The target is glutamyl-tRNA amidotransferase from Candidatus Shapirobacteria, possibly a single domain of it.

Target sequence: MAILTQIENDLKTALKARDGTTVATVRVLLAEIRNQQIALHGSKDETLKDEHIVALVRQEIKKRREAIQLYQQGKRPELAEKEKKEMEILSKYLPQQISAEELEKVVKQAIKEAGAKDSRDFGKVMGVVMAKVKGKADGSQVAEIVKKSLEIFL

Starting minibinder: SRDSIDYKYAFYKNEKYRYIDFLVKLETKKRKYEKAIAKGEDPDEIKKAIKELIKEAKSKGIGSPDELEKELEKELEKEIEEELEED

Predicted complex (target, then binder):
């Protein structure tokens, strides 16, 4: 099932359940998806690919994670909790997250395929890994594991 | 319309996160300023950067969106009730 269809179905379910938090969160995500469709295709008529929708979801989660930390530091736990609930709702649209163990295996294989020998090969290895994991792992997470793996091989 | 409230809420969220980004940048520079003072270093460049950050934020209209949030939550609740009554 396409991620967009799942999001639209969840909106209908949340409306019937009177789940205002889910309704508001999902509507923001749908608005951002529509804006991205216009930016990439010049029309609302063309749907985004799932990989682009997952990237939007990761961006929306990152915004909320940063807000949570700020609100906790500022002693605003009610606001932090609101952001946590929205982040949890958004997280359900991140299908097929690769485990850290599986990602390490992909990175090792990518180092071998790229012929990588040290940290100067970071960009080459990143290119191979991102092509293999497309949408299944966060780019920041991948970057950390690649850096760690190249340091070990030094 | 429902599309209109969706875009208003997305706009509010974007403004909220612009404000949060400003607060994070400001706090980072304040910490650098405090470290420079503690080390006996000249903090003038950091002080100028803080003033420019605040000036830029004011010129872009970046400010706390708390009142707008309350208004949009009320509007969203009304839209949810109207959709349920149509069923």
């Amino acid at each position: 099932m396409a991620i967009l269809t799942q999001i639209e179905n969840d909106l209908k379910t949340a409306l019937k359940a009177r789940d205002g938090t889910t309704v508001a969160t999902v509507r923001v995500l749908l608005a951002e998806i529509r804006n991205q469709q216009i930016a990439l295709h010049g029309s609302k008529d063309e749907t985004l690919k799932d990989e682009h929708i997952v990237a939007l979801v990761r961006q929306e989660i990152k915004k909320r994670r940063e807000a949570i930390q700020l609100y906790q530091q500022g002693k605003r736990p009610e606001l932090a909790e609101k952001e946590k609930k929205e982040m949890e709702i958004l997280s359900k649209y991140l299908p097929q997250q690769i485990s850290a163990e599986e990602l390490e295996k992909v990175v090792k294989q990518a180092i071998k395929e790229a012929g990588a020998k040290d940290s100067r090969d970071f960009g080459k290895v990143m290119g191979v890994v991102m092509a293999k994991v497309k949408g299944k792992a966060d780019g920041s997470q991948v970057a950390e594991i690649v850096k760690k793996s190249l340091e070990i091989f030094l | 319309s429902r599309d209109s409230i969706d875009y208003k809420y997305a706009f509010y969220k974007n403004e909220k996160y612009r404000y949060i980004d400003f607060l994070v940048k400001l706090e980072t520079k304040k910490r650098k300023y405090e470290k420079a003072i503690a080390k006996g270093e000249d903090p003038d460049e950091i002080k100028k950067a803080i003033k420019e950050l605040i000036k830029e934020a004011k010129s872009k209209g970046i400010g706390s969106p708390d009142e707008l949030e309350k208004e949009l939550e009320k509007e969203l609740e009304k839209e949810i009730e109207e959709e349920l009554e149509e069923d």

Every structure here is computed, and every statement about binding is drawn from those models rather than from measurement.

The first variant changes aspartate 6 to threonine in the binder's first helix, and predicted binding is essentially unchanged. Neither the starting design nor the variant has a reliable placement on the target, so there are no contacts to compare. The starting design remains the incumbent.

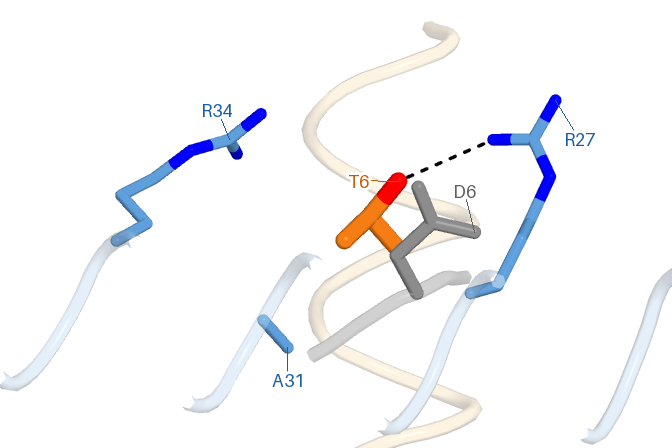
Aspartate 6 to threonine, with the old side chain in gray, the new one in orange, and target Arg27, Ala31 and Arg34 in blue. Only one of the repeated predictions is pictured each time, with dashes for its possible hydrogen bonds; the text follows the consensus of the predictions, so the two can differ.

Changing tyrosine 17 to leucine in the first helix and glutamate 83 to asparagine in the third leaves expected affinity about where it was. The binder's position is still uncertain, so little can be learned about either site. Neither substitution is kept.

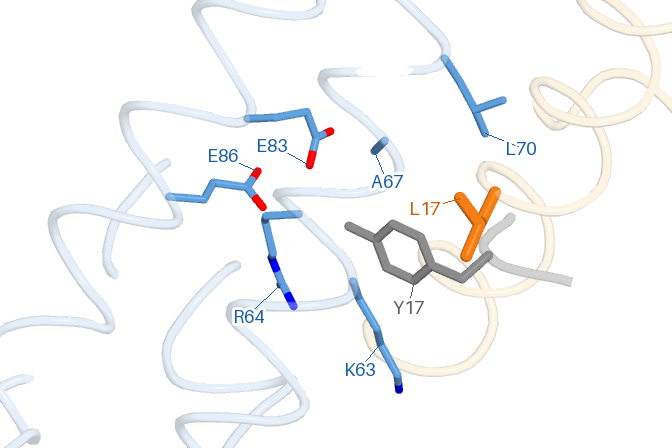
Tyrosine 17 to leucine, with target Lys63, Arg64, Ala67, Leu70, Glu83 and Glu86.

With aspartate 21 changed to threonine, the binder is predicted to bind far more tightly. It now takes a definite position, with Thr21 of its first helix resting against target Leu70. A carboxylate is costly to bury beside a leucine, whereas threonine is neutral and offers a methyl group, which plausibly lets the helix settle here. This variant becomes the incumbent.

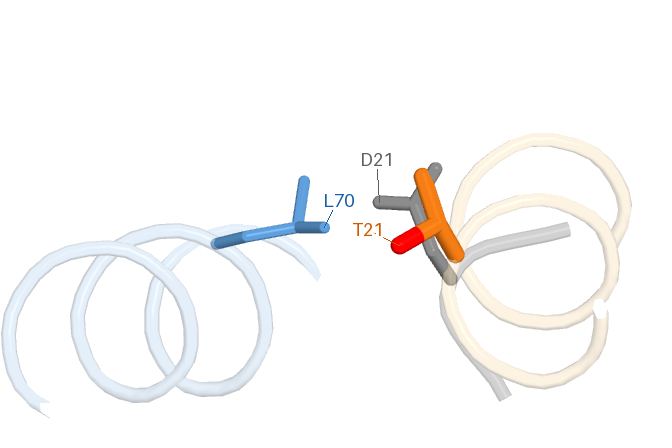
Aspartate 21 to threonine, with the two binders superimposed beside target Leu70.

Substituting tyrosine 7 to glutamine and serine 59 to lysine is expected to enhance affinity. Binder Tyr7 lies against target Ala31 and Asn35 and hydrogen bonds to the latter. Gln7 keeps that bond and the Ala31 contact, and its amide also bonds to the backbone of Ala31, although binder Asp6 loses a salt bridge to target Arg34. Position 59, in the second helix, has no lasting target contact with either residue. Glutamine is thus the likelier contributor, but the pair is not separated, and both are carried forward.

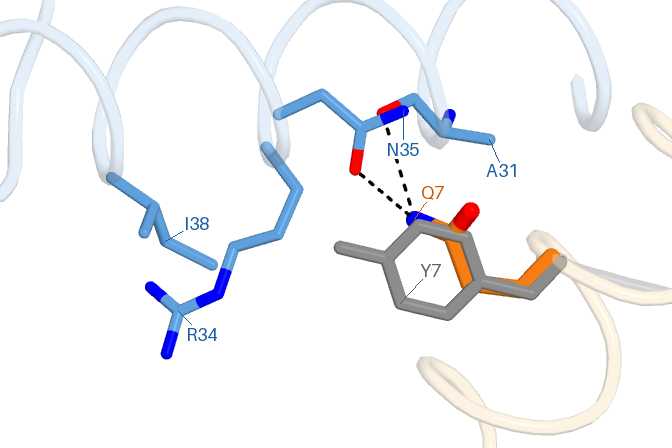
Tyrosine 7 to glutamine, with target Ala31, Arg34, Asn35 and Ile38.

The modelled interaction gets weaker when aspartate 6 goes to asparagine and isoleucine 80 to lysine. Binder Asn6 still touches target Arg27 and Ala31, but lacks the charge for aspartate's salt bridge to Arg27. In the third helix, Lys80 gives up isoleucine's packing against target Leu15 and Arg18. Contacts along the first helix also rearrange, with Thr21 leaving target Leu70. Either substitution could be responsible, and the incumbent stands.

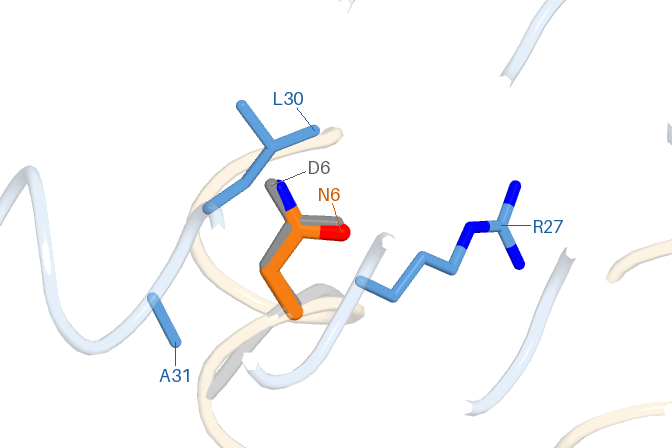
Aspartate 6 to asparagine, with target Arg27, Leu30 and Ala31.

Lysine 13 to arginine, together with glutamate 77 to glutamine, makes little difference to predicted affinity. Like the lysine, binder Arg13 lies on target Val28 and forms salt bridges with target Glu83 and Glu86, despite the positive Arg64 nearby. Binder Gln77 loses glutamate's salt bridge to target Arg18. Unless the effects cancel, either basic residue serves at 13 and the bridge from 77 matters little. The incumbent is retained.

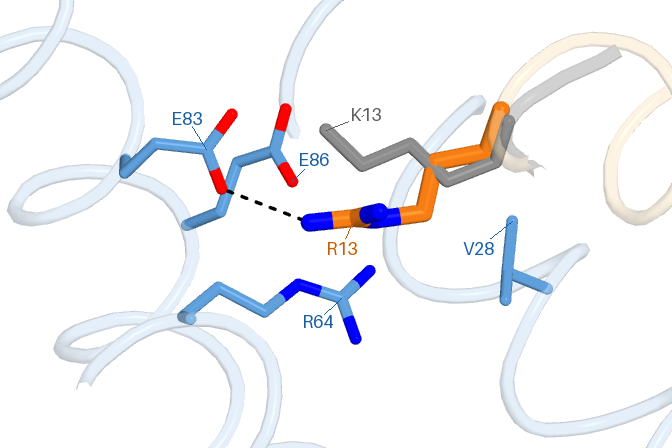
Lysine 13 to arginine, with target Val28, Arg64, Glu83 and Glu86.

Glutamine 7 to lysine is expected to reduce affinity sharply. Binder Gln7 hydrogen bonds to target Asn35 and the backbone of Ala31, while the variant has no dependable placement at all. Lysine can donate hydrogen bonds but cannot accept them, and it brings positive charge toward target Arg34, either of which may explain the result. Glutamine stays.

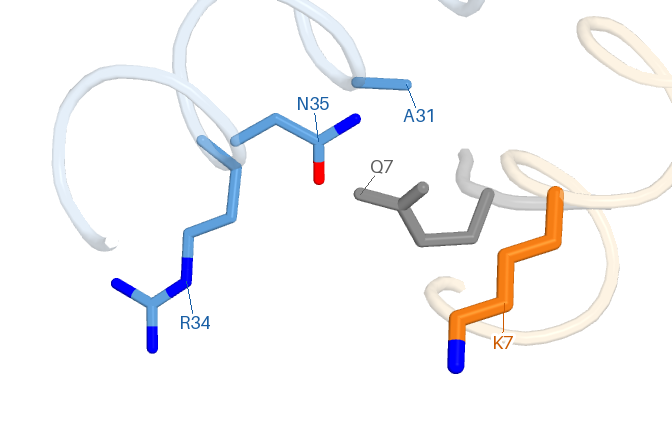
Glutamine 7 to lysine, with target Ala31, Arg34 and Asn35.

A variant carrying isoleucine 5 to methionine and alanine 10 to glycine is predicted to bind much more weakly. In the incumbent, binder Ile5 leans on target Arg27 and Ala10 just grazes target Val28, Ala31 and Glu32. After the substitutions the binding position is unresolved. Glycine tends to destabilize helices and methionine is more flexible than isoleucine, so the first helix may hold its shape or packing less well. The two effects cannot be told apart, and both substitutions are dropped.

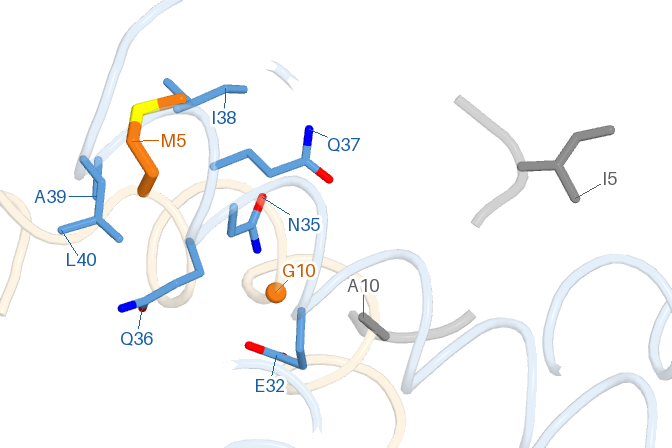
Isoleucine 5 to methionine and alanine 10 to glycine, with the binders superimposed and target Glu32 and Asn35 through Leu40 drawn.

When glutamate 79 goes to arginine in the third helix, the modelled interaction gets much weaker. Binder Glu79 packs against target Leu15 and pairs with target Arg27, whereas Arg79 sets one positive charge beside another. The binder shifts, probably in response, gaining contacts through its Tyr9 and Asn14 but losing some made by Ile5, Asp6 and Gln7. The incumbent is unchanged.

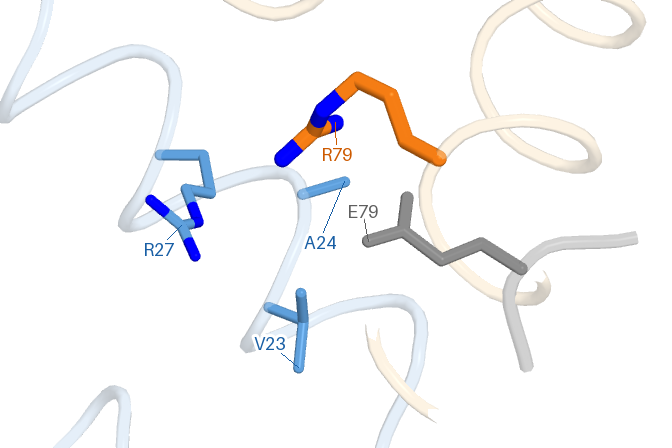
Glutamate 79 to arginine, with the binders superimposed beside target Val23, Ala24 and Arg27.

Combining aspartate 3 to alanine with glutamine 7 to glutamate brings a large drop in expected affinity. Binder Ala3 still touches target Arg34 but cannot form aspartate's salt bridge, and binder Asp6 picks up a bridge to that arginine. Glu7 makes only glancing contact with target Ala31 and Asn35. Its carboxylate cannot donate a hydrogen bond to a backbone carbonyl as glutamine's amide can. Both substitutions may contribute, and neither is adopted.

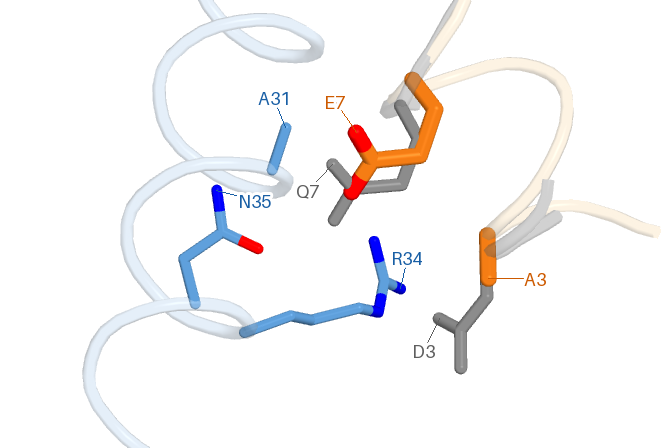
Glutamine 7 to glutamate and aspartate 3 to alanine, with target Ala31, Arg34 and Asn35.

Threonine 28 to isoleucine gives a binder that is predicted to bind more tightly. Far along the first helix, Thr28 only brushes target Gly74, while Ile28 packs against both Gln73 and Gly74. Glycine leaves the target's backbone exposed, and a larger nonpolar side chain probably covers it better. This variant is the new incumbent.

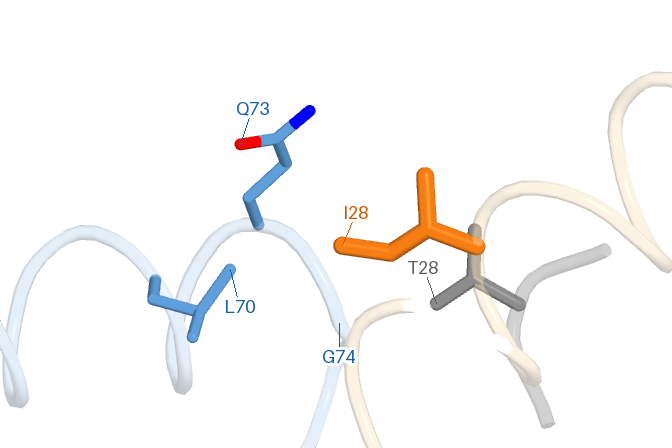
Threonine 28 to isoleucine, with target Leu70, Gln73 and Gly74.

Predicted affinity falls steeply with lysine 13 to glutamate. Binder Glu13 still touches target Val28, but lysine's salt bridges to target Glu83 and Glu86 are gone, along with several binder contacts elsewhere. Removing the like charge beside target Arg64 does not compensate. Since arginine is tolerated here, the acidic pair appears to call for a positive partner, and Lys13 is kept.

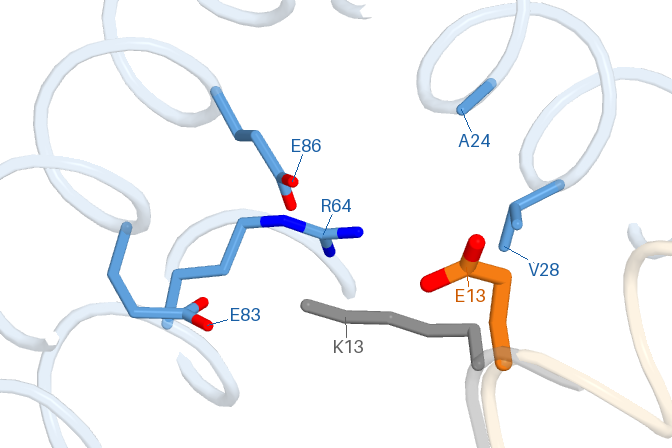
Lysine 13 to glutamate, with target Ala24, Val28, Arg64, Glu83 and Glu86.

Isoleucine 5 to tyrosine is expected to reduce affinity. Both side chains lie against target Arg27, so the local contact does not explain the result. Elsewhere, binder Arg2 and Lys13 lose salt bridges to target Glu8 and Glu83 respectively, and binder Asp6 leaves target Ala31. The ring may seat the helix slightly differently. The incumbent keeps Ile5.

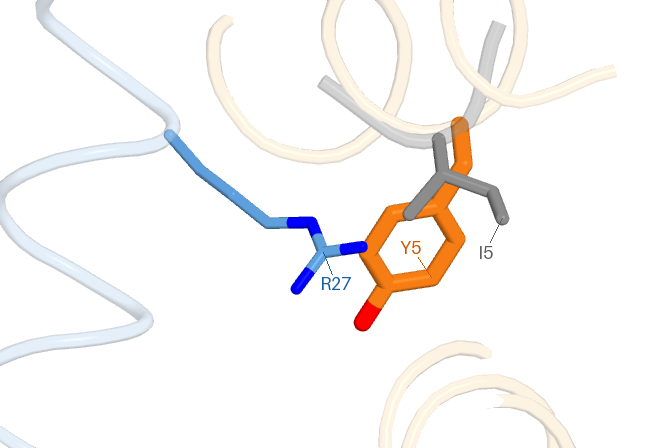
Isoleucine 5 to tyrosine, with target Arg27.

The modelled interaction becomes far weaker on changing tyrosine 9 to glutamate. Binder Glu9 touches target Ala24 and Arg27 just as tyrosine does, but forms no salt bridge with the arginine, and the contacts lost with Tyr5 are lost here too. A broad ring may cover the alanine and the arginine's flat face better than a carboxylate can, though the contacts alone do not account for so large an effect. Tyr9 remains.

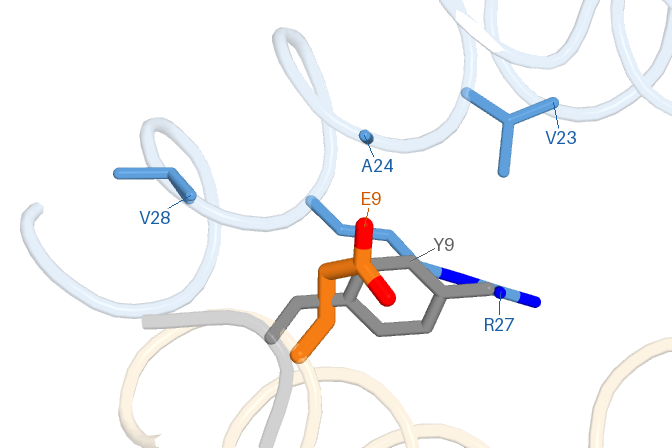
Tyrosine 9 to glutamate, with target Val23, Ala24, Arg27 and Val28.

With glutamate 79 changed to leucine, the binder is predicted to bind much more weakly. Binder Leu79 hardly reaches target Arg27, and both the salt bridge and the contact with target Leu15 disappear. Because a neutral residue fares poorly here as well as a positive one, avoiding repulsion seems insufficient, and the glutamate's own interactions probably matter. The incumbent holds.

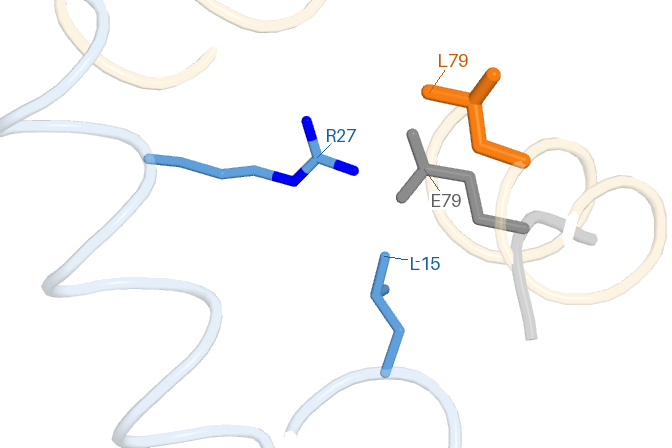
Glutamate 79 to leucine, with target Leu15 and Arg27.

Together, arginine 2 to glutamate, isoleucine 20 to asparagine and lysine 30 to glutamine are expected to enhance affinity. Binder position 2 trades a salt bridge with target Glu8 for one with target Arg27, joining the acidic residues around that arginine. Binder Asn20 lies against target Tyr71 and Leu79 as isoleucine does, and position 30 makes no persistent target contact before or after. The new bridge is a plausible cause, but no variant isolates it. All three substitutions pass into the incumbent.

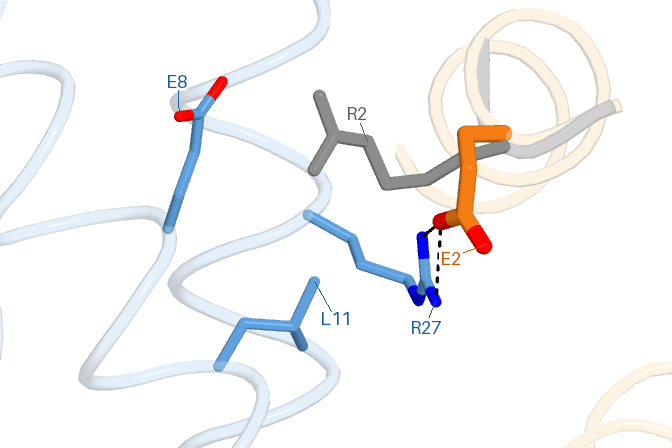
Arginine 2 to glutamate, with target Glu8, Leu11 and Arg27.

Pairing glutamine 7 to arginine with valine 24 to isoleucine weakens the modelled interaction. Binder Arg7 loses the hydrogen bond to target Asn35 and approaches the like charge of target Lys44. Binder Ile24 extends valine's packing on target Leu70 and Tyr71 to Gly74 and Arg76. However, binder Ile28 loses its contacts with target Gln73 and Gly74, and binder Glu27 its salt bridge to target Arg76, which suggests crowding. Either substitution may be at fault, and neither is kept.

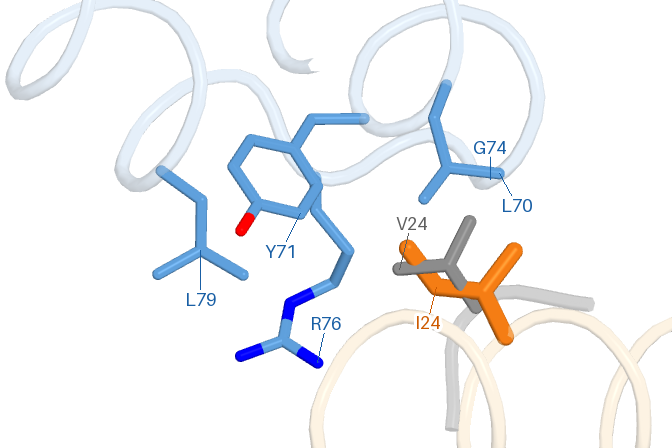
Valine 24 to isoleucine, with target Leu70, Tyr71, Gly74, Arg76 and Leu79.

The best design overall carries Glu2, Gln7, Asn20, Thr21, Ile28, Gln30 and Lys59. Its interface is confidently modelled, and it is predicted to bind far more tightly than the starting design.

Final sequence: SEDSIDQKYAFYKNEKYRYNTFLVKLEIKQRKYEKAIAKGEDPDEIKKAIKELIKEAKKKGIGSPDELEKELEKELEKEIEEELEED

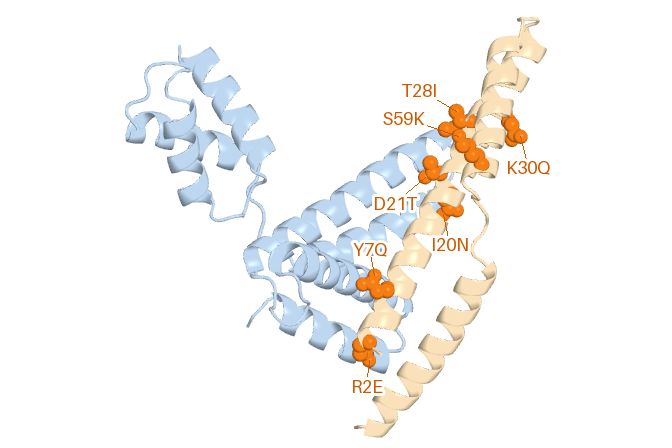
The final complex, with the target in pale blue, the binder in pale orange, and side chains that differ from the start as orange spheres.

The predictions favor a long first helix laid across the target's helices, supported by the third. Around target Arg27 they favor acidic binder residues, most clearly Glu79, with Glu2 and Asp6 supported only by combined substitutions. Binder Ile5 and Tyr9 pack against the same arginine, and Asp6 also pairs with target Arg34. Binder position 13 needs the opposite charge, lysine or apparently arginine, for target Glu83 and Glu86. At position 7 the preference is for neutral glutamine, hydrogen bonded to target Asn35.

Along target Leu70 to Gly74, the models favor modest, uncharged side chains: threonine at binder position 21, valine at 24 and isoleucine at 28. In the third helix, Ile80 provides nonpolar packing against target Leu15 and Arg18, though its contribution is not isolated.

The predictions argue against aspartate at binder position 21, glutamate at 9 or 13, tyrosine at 5, and loss of the acid at 79. Every variant with a charged residue at 7 is also expected to bind more weakly, and glycine at 10 deserves caution on the evidence of one paired substitution.